Our target is a plasmid stabilization system protein from Sphaerospermopsis.

Target sequence: MNIAWTPKSLRSFKRLIRKYPNLRPLIEQTLLQLAEDPFYPSLRTHKLKGELANVWSCSIDYNYRILFEFVENTEDQQEAILLLNLGTHDEVY

Starting nanobody, numbered sequentially along the chain: QVQLQESGGGLVQAGGSLRLSCAASAAIFNAYMIGWYRQAPGKERAAAAAAWRDGSTYAADSVKGRFTISRDNAKNTVYLQMNSLKPEDTAVYYCAALELGPRIRAYWGQGTQVTVSS

Backbone model:
Amino acid sequence: MNIAWTPKSLRSFKRLIRKYPNLRPLIEQTLLQLAEDPFYPSLRTHKLKGELANVWSCSIDYNYRILFEFVENTEDQQEAILLLNLGTHDEVY
Amino acid sequence: QVQLQESGGGLVQAGGSLRLSCAASAAIFNAYMIGWYRQAPGKERAAAAAAWRDGSTYAADSVKGRFTISRDNAKNTVYLQMNSLKPEDTAVYYCAALELGPRIRAYWGQGTQVTVSS
Repeated sequence: MNIAWTPKSLRSFKRLIRKYPNLRPLIEQTLLQLAEDPFYPSLRTHKLKGELANVWSCSIDYNYRILFEFVENTEDQQEAILLLNLGTHDEVY
Repeated sequence: QVQLQESGGGLVQAGGSLRLSCAASAAIFNAYMIGWYRQAPGKERAAAAAAWRDGSTYAADSVKGRFTISRDNAKNTVYLQMNSLKPEDTAVYYCAALELGPRIRAYWGQGTQVTVSS
């Protein structure tokens, strides 16, 4: 499945890997799994409620999350993932 | 189109060594990261080792000191040297690459079986 950055998610990624180098392999493993199967069990993917009704969350580890949505890729009409933010639970909610 | 191809798996006695190879296309060899992932029977697939384009490497705690990842630029090949193998290392080993351009693209090989007998 194709994955795309937003400006916010790209900035968050760059900040996190610079500040926390040990988080780098965990984020990248999560991106690999998300691209292959967004509902792979270890991701703990779930849909958010309320104001964020079209937003999904998956786990990088206990503390860190990726927020994303499913979108239609306009070039091939295939479903794709748009990354909205990365960070700790408190940072992304 | 095949962009990553693993080879070098097989049966080996505990305490032995094995080297896995991941042949990458020229376009994928210089990806942001190329790594090795493994899936043991009844377990989830997990990272074993990774190499980044800047030359840095990673090894999971369970294999640190035993597994070494390396690159051969002339052959566009990434290797996983596995020493002091244990039965717990029995798994299907996958090569994977991650591109982090404007779009994130993931590539997986088909996997190669490694079996470590006691």

Every structure and binding outcome here is a prediction from modeled complexes, and none has been measured.

We begin with A97L, in the binder's CDR3, and the resulting candidate is predicted to bind more loosely than the starting design, our template for now. The alanine only grazes the target's L32, and with leucine the model cannot place the binder reliably. Perhaps the larger side chain crowds the base of the loop. We keep the alanine.

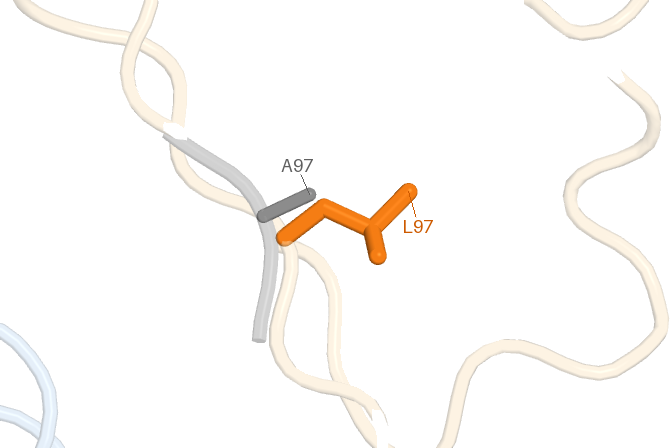
A97L, with the old side chain in gray and the new in orange; target residues would be blue, but none is near enough to draw. Each close-up shows one of several predicted models, with close polar atoms joined by dashes; the text goes by what most predictions agree on, which may be fewer bonds.

The Y58G variant, in CDR2, is expected to bind about as well as the template. The tyrosine rests against the target's P25, while glycine makes no lasting contact, and the salt bridge from binder D54 to target R24 also goes. Neither interaction seems essential here. A tie leaves the template unchanged.

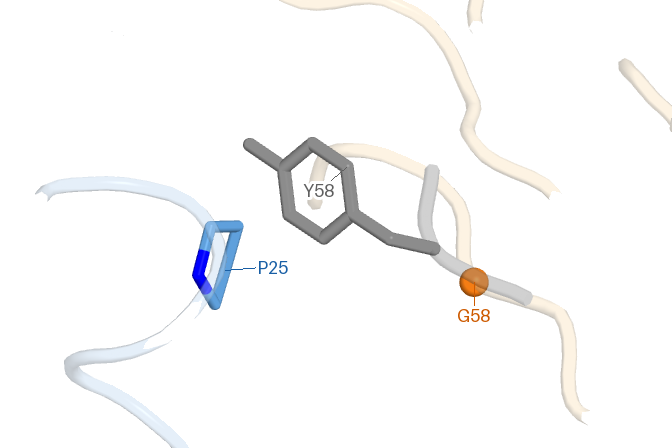
Y58G, with the target's P25.

Y32N in CDR1 and R103T in CDR3, applied together, yield a predicted tighter binder. Y32 hydrogen bonds to the target's R24 and E28, and asparagine gives that up. At binder position 103, an arginine that skims the target's I3 and E75 becomes a threonine lying against its N2. The binder's L98 also reaches target L31. We cannot divide the credit between the substitutions, and both go into the new template.

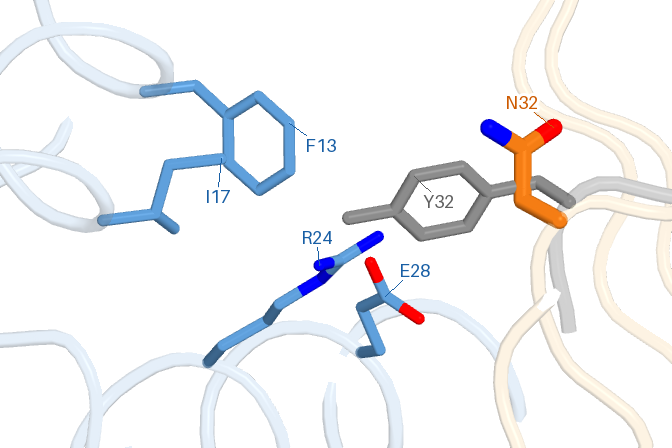
Y32N, with the target's F13, I17, R24 and E28.

Against that template, R105K likely ties on predicted binding. Neither residue at this CDR3 position holds on to the target, and the positive charge is preserved, so a tie makes sense. Elsewhere, binder E44 picks up a contact with target P41, to no evident benefit. The arginine stays.

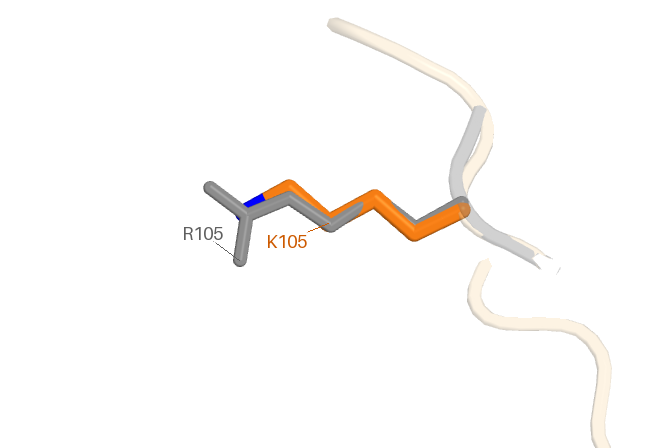
R105K, with no target residue near enough to draw.

If we introduce L98M, also in CDR3, the predicted verdict is weaker binding. Methionine meets the same helical target residues as leucine, E28, L31 and L32, though binder T103 loses touch with target N2. A longer, more flexible side chain may fit this surface less snugly. We keep the leucine.

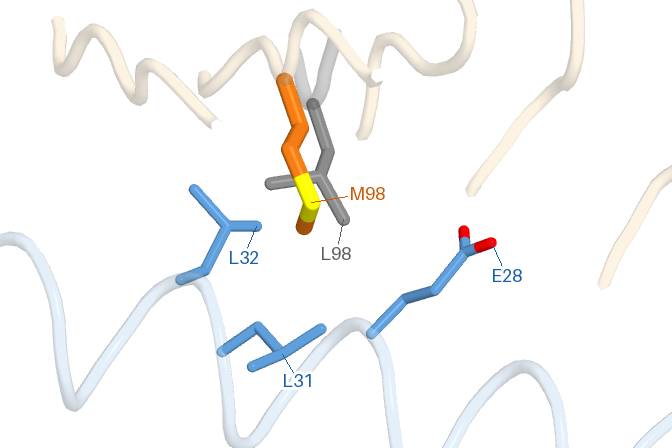
L98M, with the target's E28, L31 and L32.

Next under evaluation is L98I, and the result is a looser predicted binder than the template. Isoleucine also touches the target's E28, L31 and L32, so the contacts alone do not explain the loss. It has leucine's volume but branches nearer the backbone, which suggests that shape matters here. The template stands.

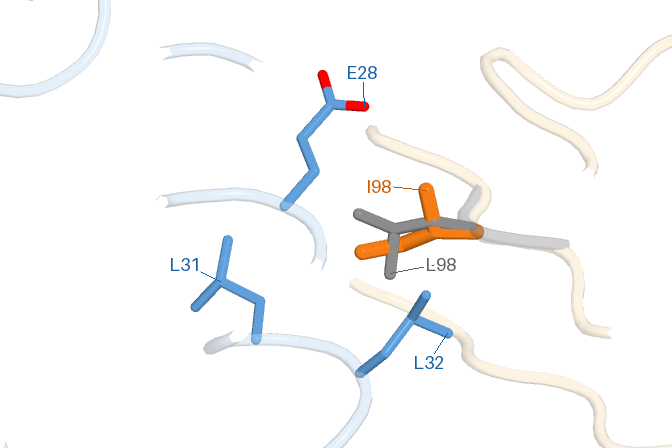
L98I, with the target's E28, L31 and L32.

The variant combining A97M and L98V is predicted to bind far less avidly than the template. The model finds no dependable arrangement for the complex, so we have no new contacts to read. Valine may fall short of the target helix, and methionine may crowd position 97, as we suspected for leucine. Either could be responsible, and neither is kept.

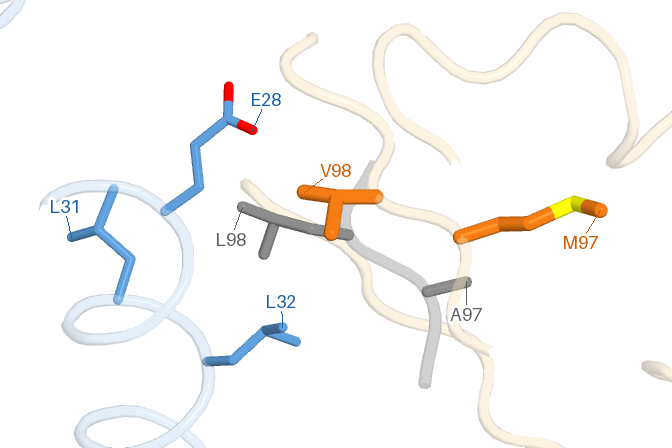
L98V and A97M, with the target's E28, L31 and L32.

L98F, applied to the template, yields a much looser binder in the prediction. Leucine sits neatly against the target's E28, L31 and L32, but with phenylalanine the binding mode becomes uncertain. The rigid ring is plausibly too bulky. Taken with methionine and isoleucine, this says that being hydrophobic is probably not enough at position 98. Leucine remains.

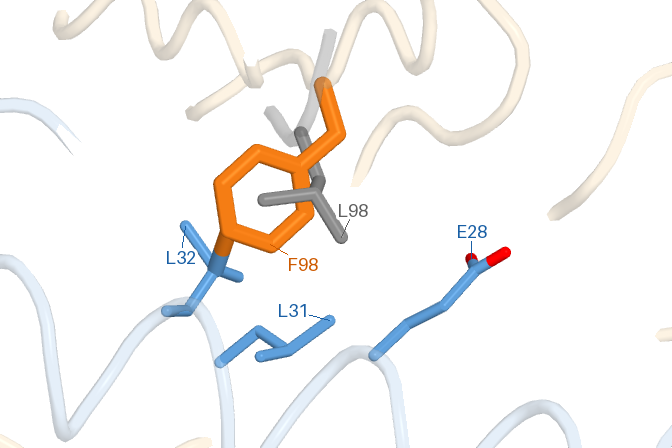
L98F, with the target's E28, L31 and L32.

Against the template, I104G likely loses on computed binding, and by a wide margin. This CDR3 isoleucine does two jobs. Its backbone hydrogen bonds to the backbone of I3, in a target strand, and its side chain nestles among the target's I3, W5 and L31. Glycine removes that side chain and makes the backbone more flexible, which may be why no trustworthy complex emerges. We retain I104.

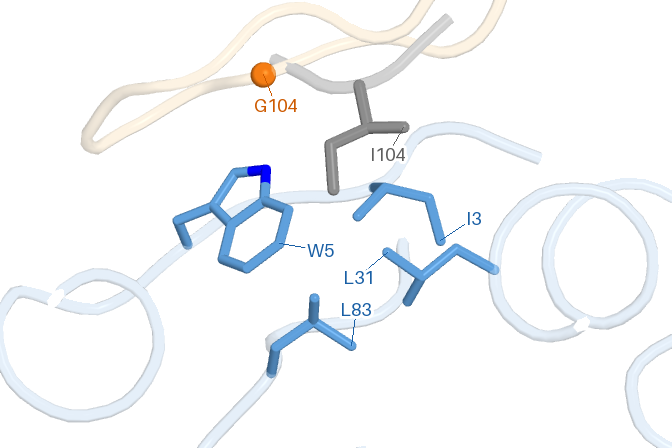
I104G, with the target's I3, W5, L31 and L83.

If P102S and I104L are introduced together, the forecast is severe impairment. The binder's P102 only brushes the target's I3, A4 and W5, but a proline can shape a loop without touching much. Leucine at 104 stays hydrophobic while moving the branch point. The model cannot settle on a pose, and we cannot tell whether loop shape or side-chain fit is at fault. Both substitutions are dropped.

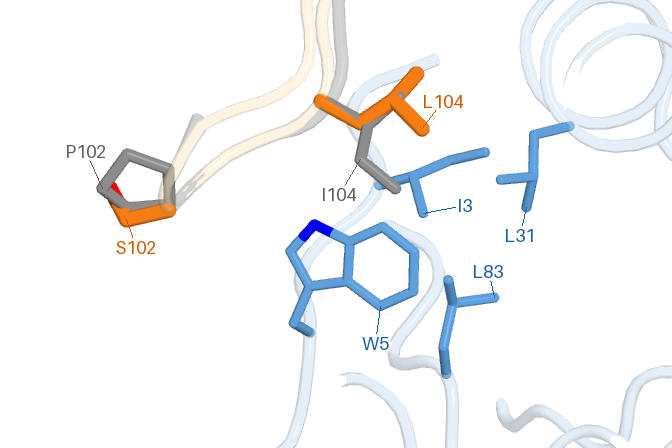
I104L and P102S, with the target's I3, W5, L31 and L83.

Now we evaluate P102I with I104N, and this candidate is predicted to bind far more loosely than the template. Again there is no reliable complex to inspect. Asparagine would bring a polar amide to the target's hydrophobic I3, W5 and L31, a likely cost, but the proline is gone too, so the cause stays open. We carry neither forward.

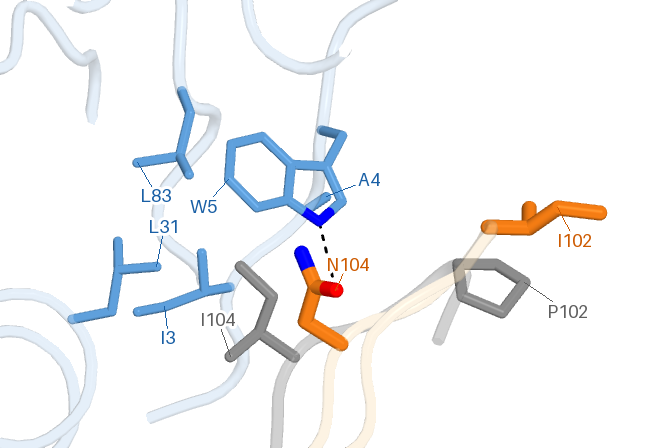
I104N and P102I, with the target's I3, A4, W5, L31 and L83.

The W52R variant, in CDR2, is expected to bind far more avidly than the template. Tryptophan lies across the target's R24, P25 and E28, and hydrogen bonds to E28. Arginine forms a salt bridge with that glutamate while still leaning on R24. That puts two positive charges close together, but the pairing with E28 apparently outweighs the repulsion. In the framework, binder A47 gains a backbone hydrogen bond to target Q29, and binder E44 slips off target Y40. R52 joins the template.

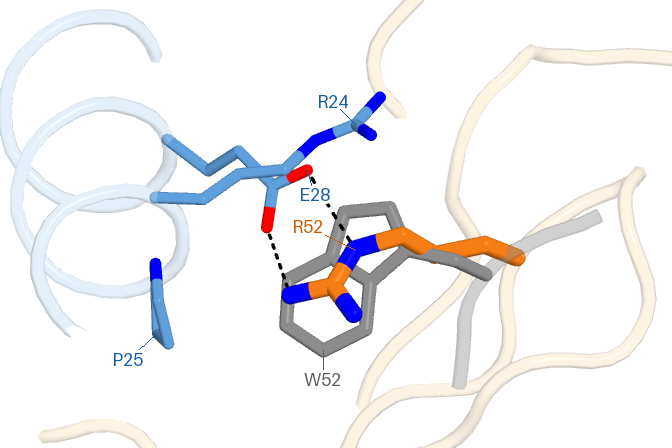
W52R, with the target's R24, P25 and E28.

N32Y, which restores the original CDR1 residue, yields a tighter predicted binder than this template. Asparagine has no persistent partner, whereas tyrosine reaches the target's R24 and E28 with hydrogen bonds and lays its ring against E28. Around it, binder R52 settles against E28, D54 regains its salt bridge to target R24, and E44 returns to target Y40. So the earlier paired gain may have come despite the asparagine, although position 52 was different then. The template now carries Y32, R52 and T103.

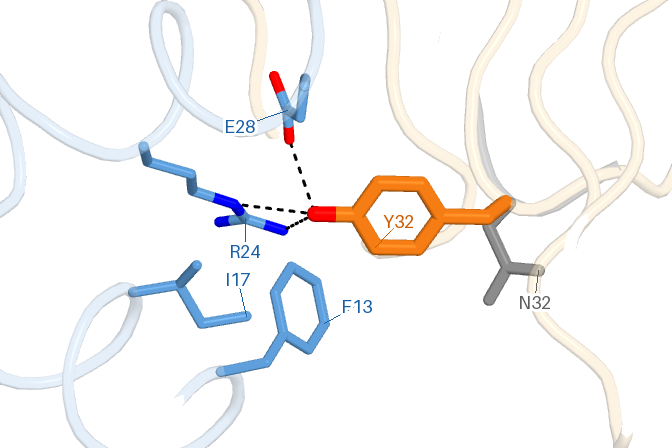
N32Y, with the target's F13, I17, R24 and E28.

Against the template, G101P in CDR3 likely loses on modeled binding. Glycine makes a backbone hydrogen bond to the target's W5, and proline replaces that with simple contact against the same residue. Proline has no amide hydrogen and restricts the backbone, and either feature could cost the bond. Binder E44 also loses its hydrogen bond to the backbone of target S42. We keep the glycine.

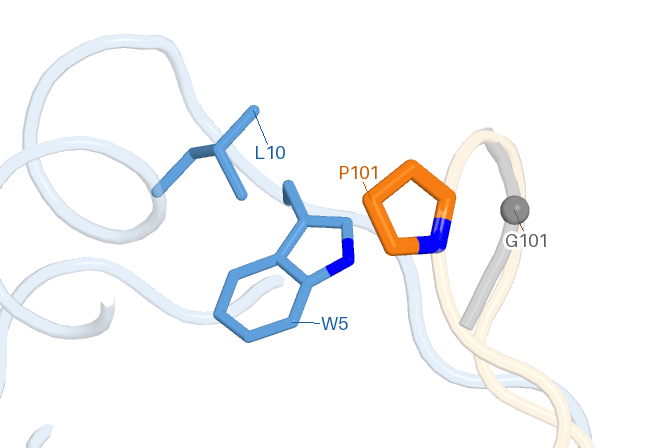
G101P, with the target's W5 and L10.

If R52W is introduced, the predicted verdict is a large loss of binding. Tryptophan still touches the target's R24 and E28 and hydrogen bonds to E28, but the salt bridge is gone, as is the contact between binder M33 and that glutamate. Arginine has now come out well ahead with either asparagine or tyrosine at position 32, which supports the charge-pairing explanation. R52 stays.

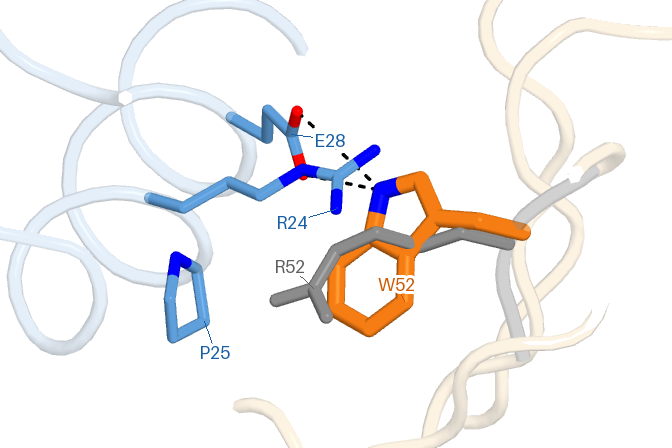
R52W, with the target's R24, P25 and E28.

With I104A under evaluation, we get a far looser predicted binder than the template. Alanine keeps the backbone hydrogen bond and the contact with the target's I3, but no longer reaches its W5 or L31. Binder T103 gains a contact with target A4, while binder E44 loses its bond to the target's S42 backbone. Since the backbone pairing at 104 survives, we can infer that the hydrophobic side chain matters in its own right. We keep isoleucine.

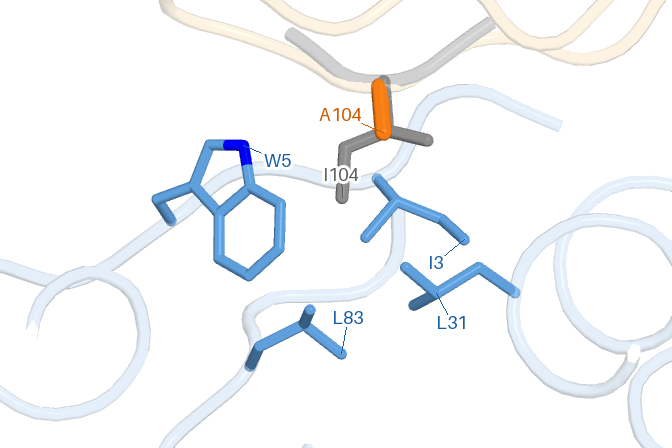
I104A, with the target's I3, W5, L31 and L83.

The variant with D54N and S56R, both in CDR2, is predicted to bind less avidly than the template. Asparagine gives up the salt bridge to the target's R24. Serine only just reaches R24, and the arginine replacing it finds no stable partner. Binder R52 also lies less closely against target E28. Making the loop more positive beside R24 may be the problem, but we cannot separate the substitutions, and the Y58G candidate lost the same bridge without penalty. Neither is adopted.

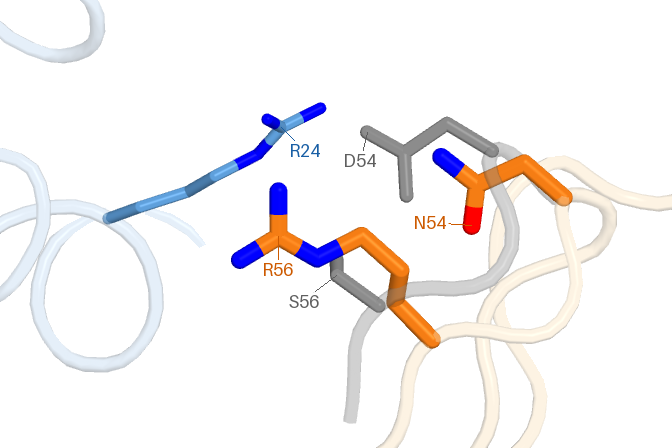
D54N and S56R, with the target's R24.

The best design overall is therefore the template we reached by restoring Y32. It differs from the start only by W52R and R103T, and it is predicted to bind far better, with a confidently modeled interface.

Final sequence: QVQLQESGGGLVQAGGSLRLSCAASAAIFNAYMIGWYRQAPGKERAAAAAARRDGSTYAADSVKGRFTISRDNAKNTVYLQMNSLKPEDTAVYYCAALELGPTIRAYWGQGTQVTVSS

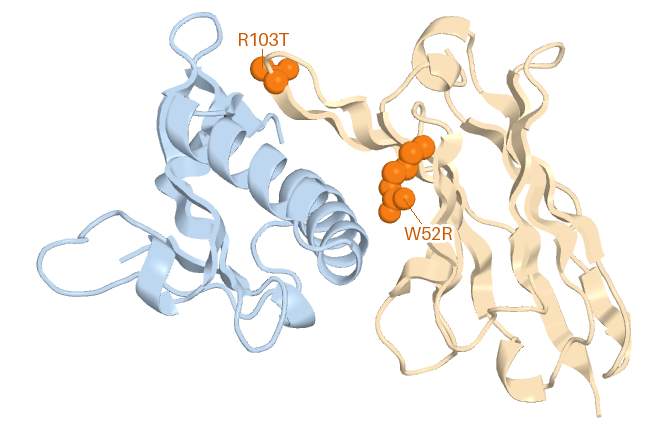
The whole final complex, with the target in pale blue, the binder in pale orange and the side chains that differ from the start as orange spheres.

So what does this target want? At its helical R24 and E28, the predictions favor an arginine at binder position 52 to pair with the glutamate, and a tyrosine at 32 to hydrogen bond with both. Aspartate at 54 complements R24, though the evidence that it is needed is mixed.

At the target's hydrophobic surface, they favor well-fitted aliphatic side chains from CDR3: leucine at 98 against L31 and L32, and isoleucine at 104 against I3, W5 and L31. The binder's backbone should stay free to hydrogen bond, at 104 with target I3 and at glycine 101 with target W5.

The modeled interface also includes binder L100 against target F13, and framework residues Y37, E44, R45 and W108 along the target surface from Q29 to S42, but no candidate substitutes them. Binder positions 58 and 105 tolerate the changes tried, and the separate value of T103 is unresolved.

The predictions argue against enlarging A97, reshaping L98, shrinking I104 or putting proline at 101. Less firmly, because those substitutions come in pairs, they argue against replacing P102 or making positions 54 and 56 more positive.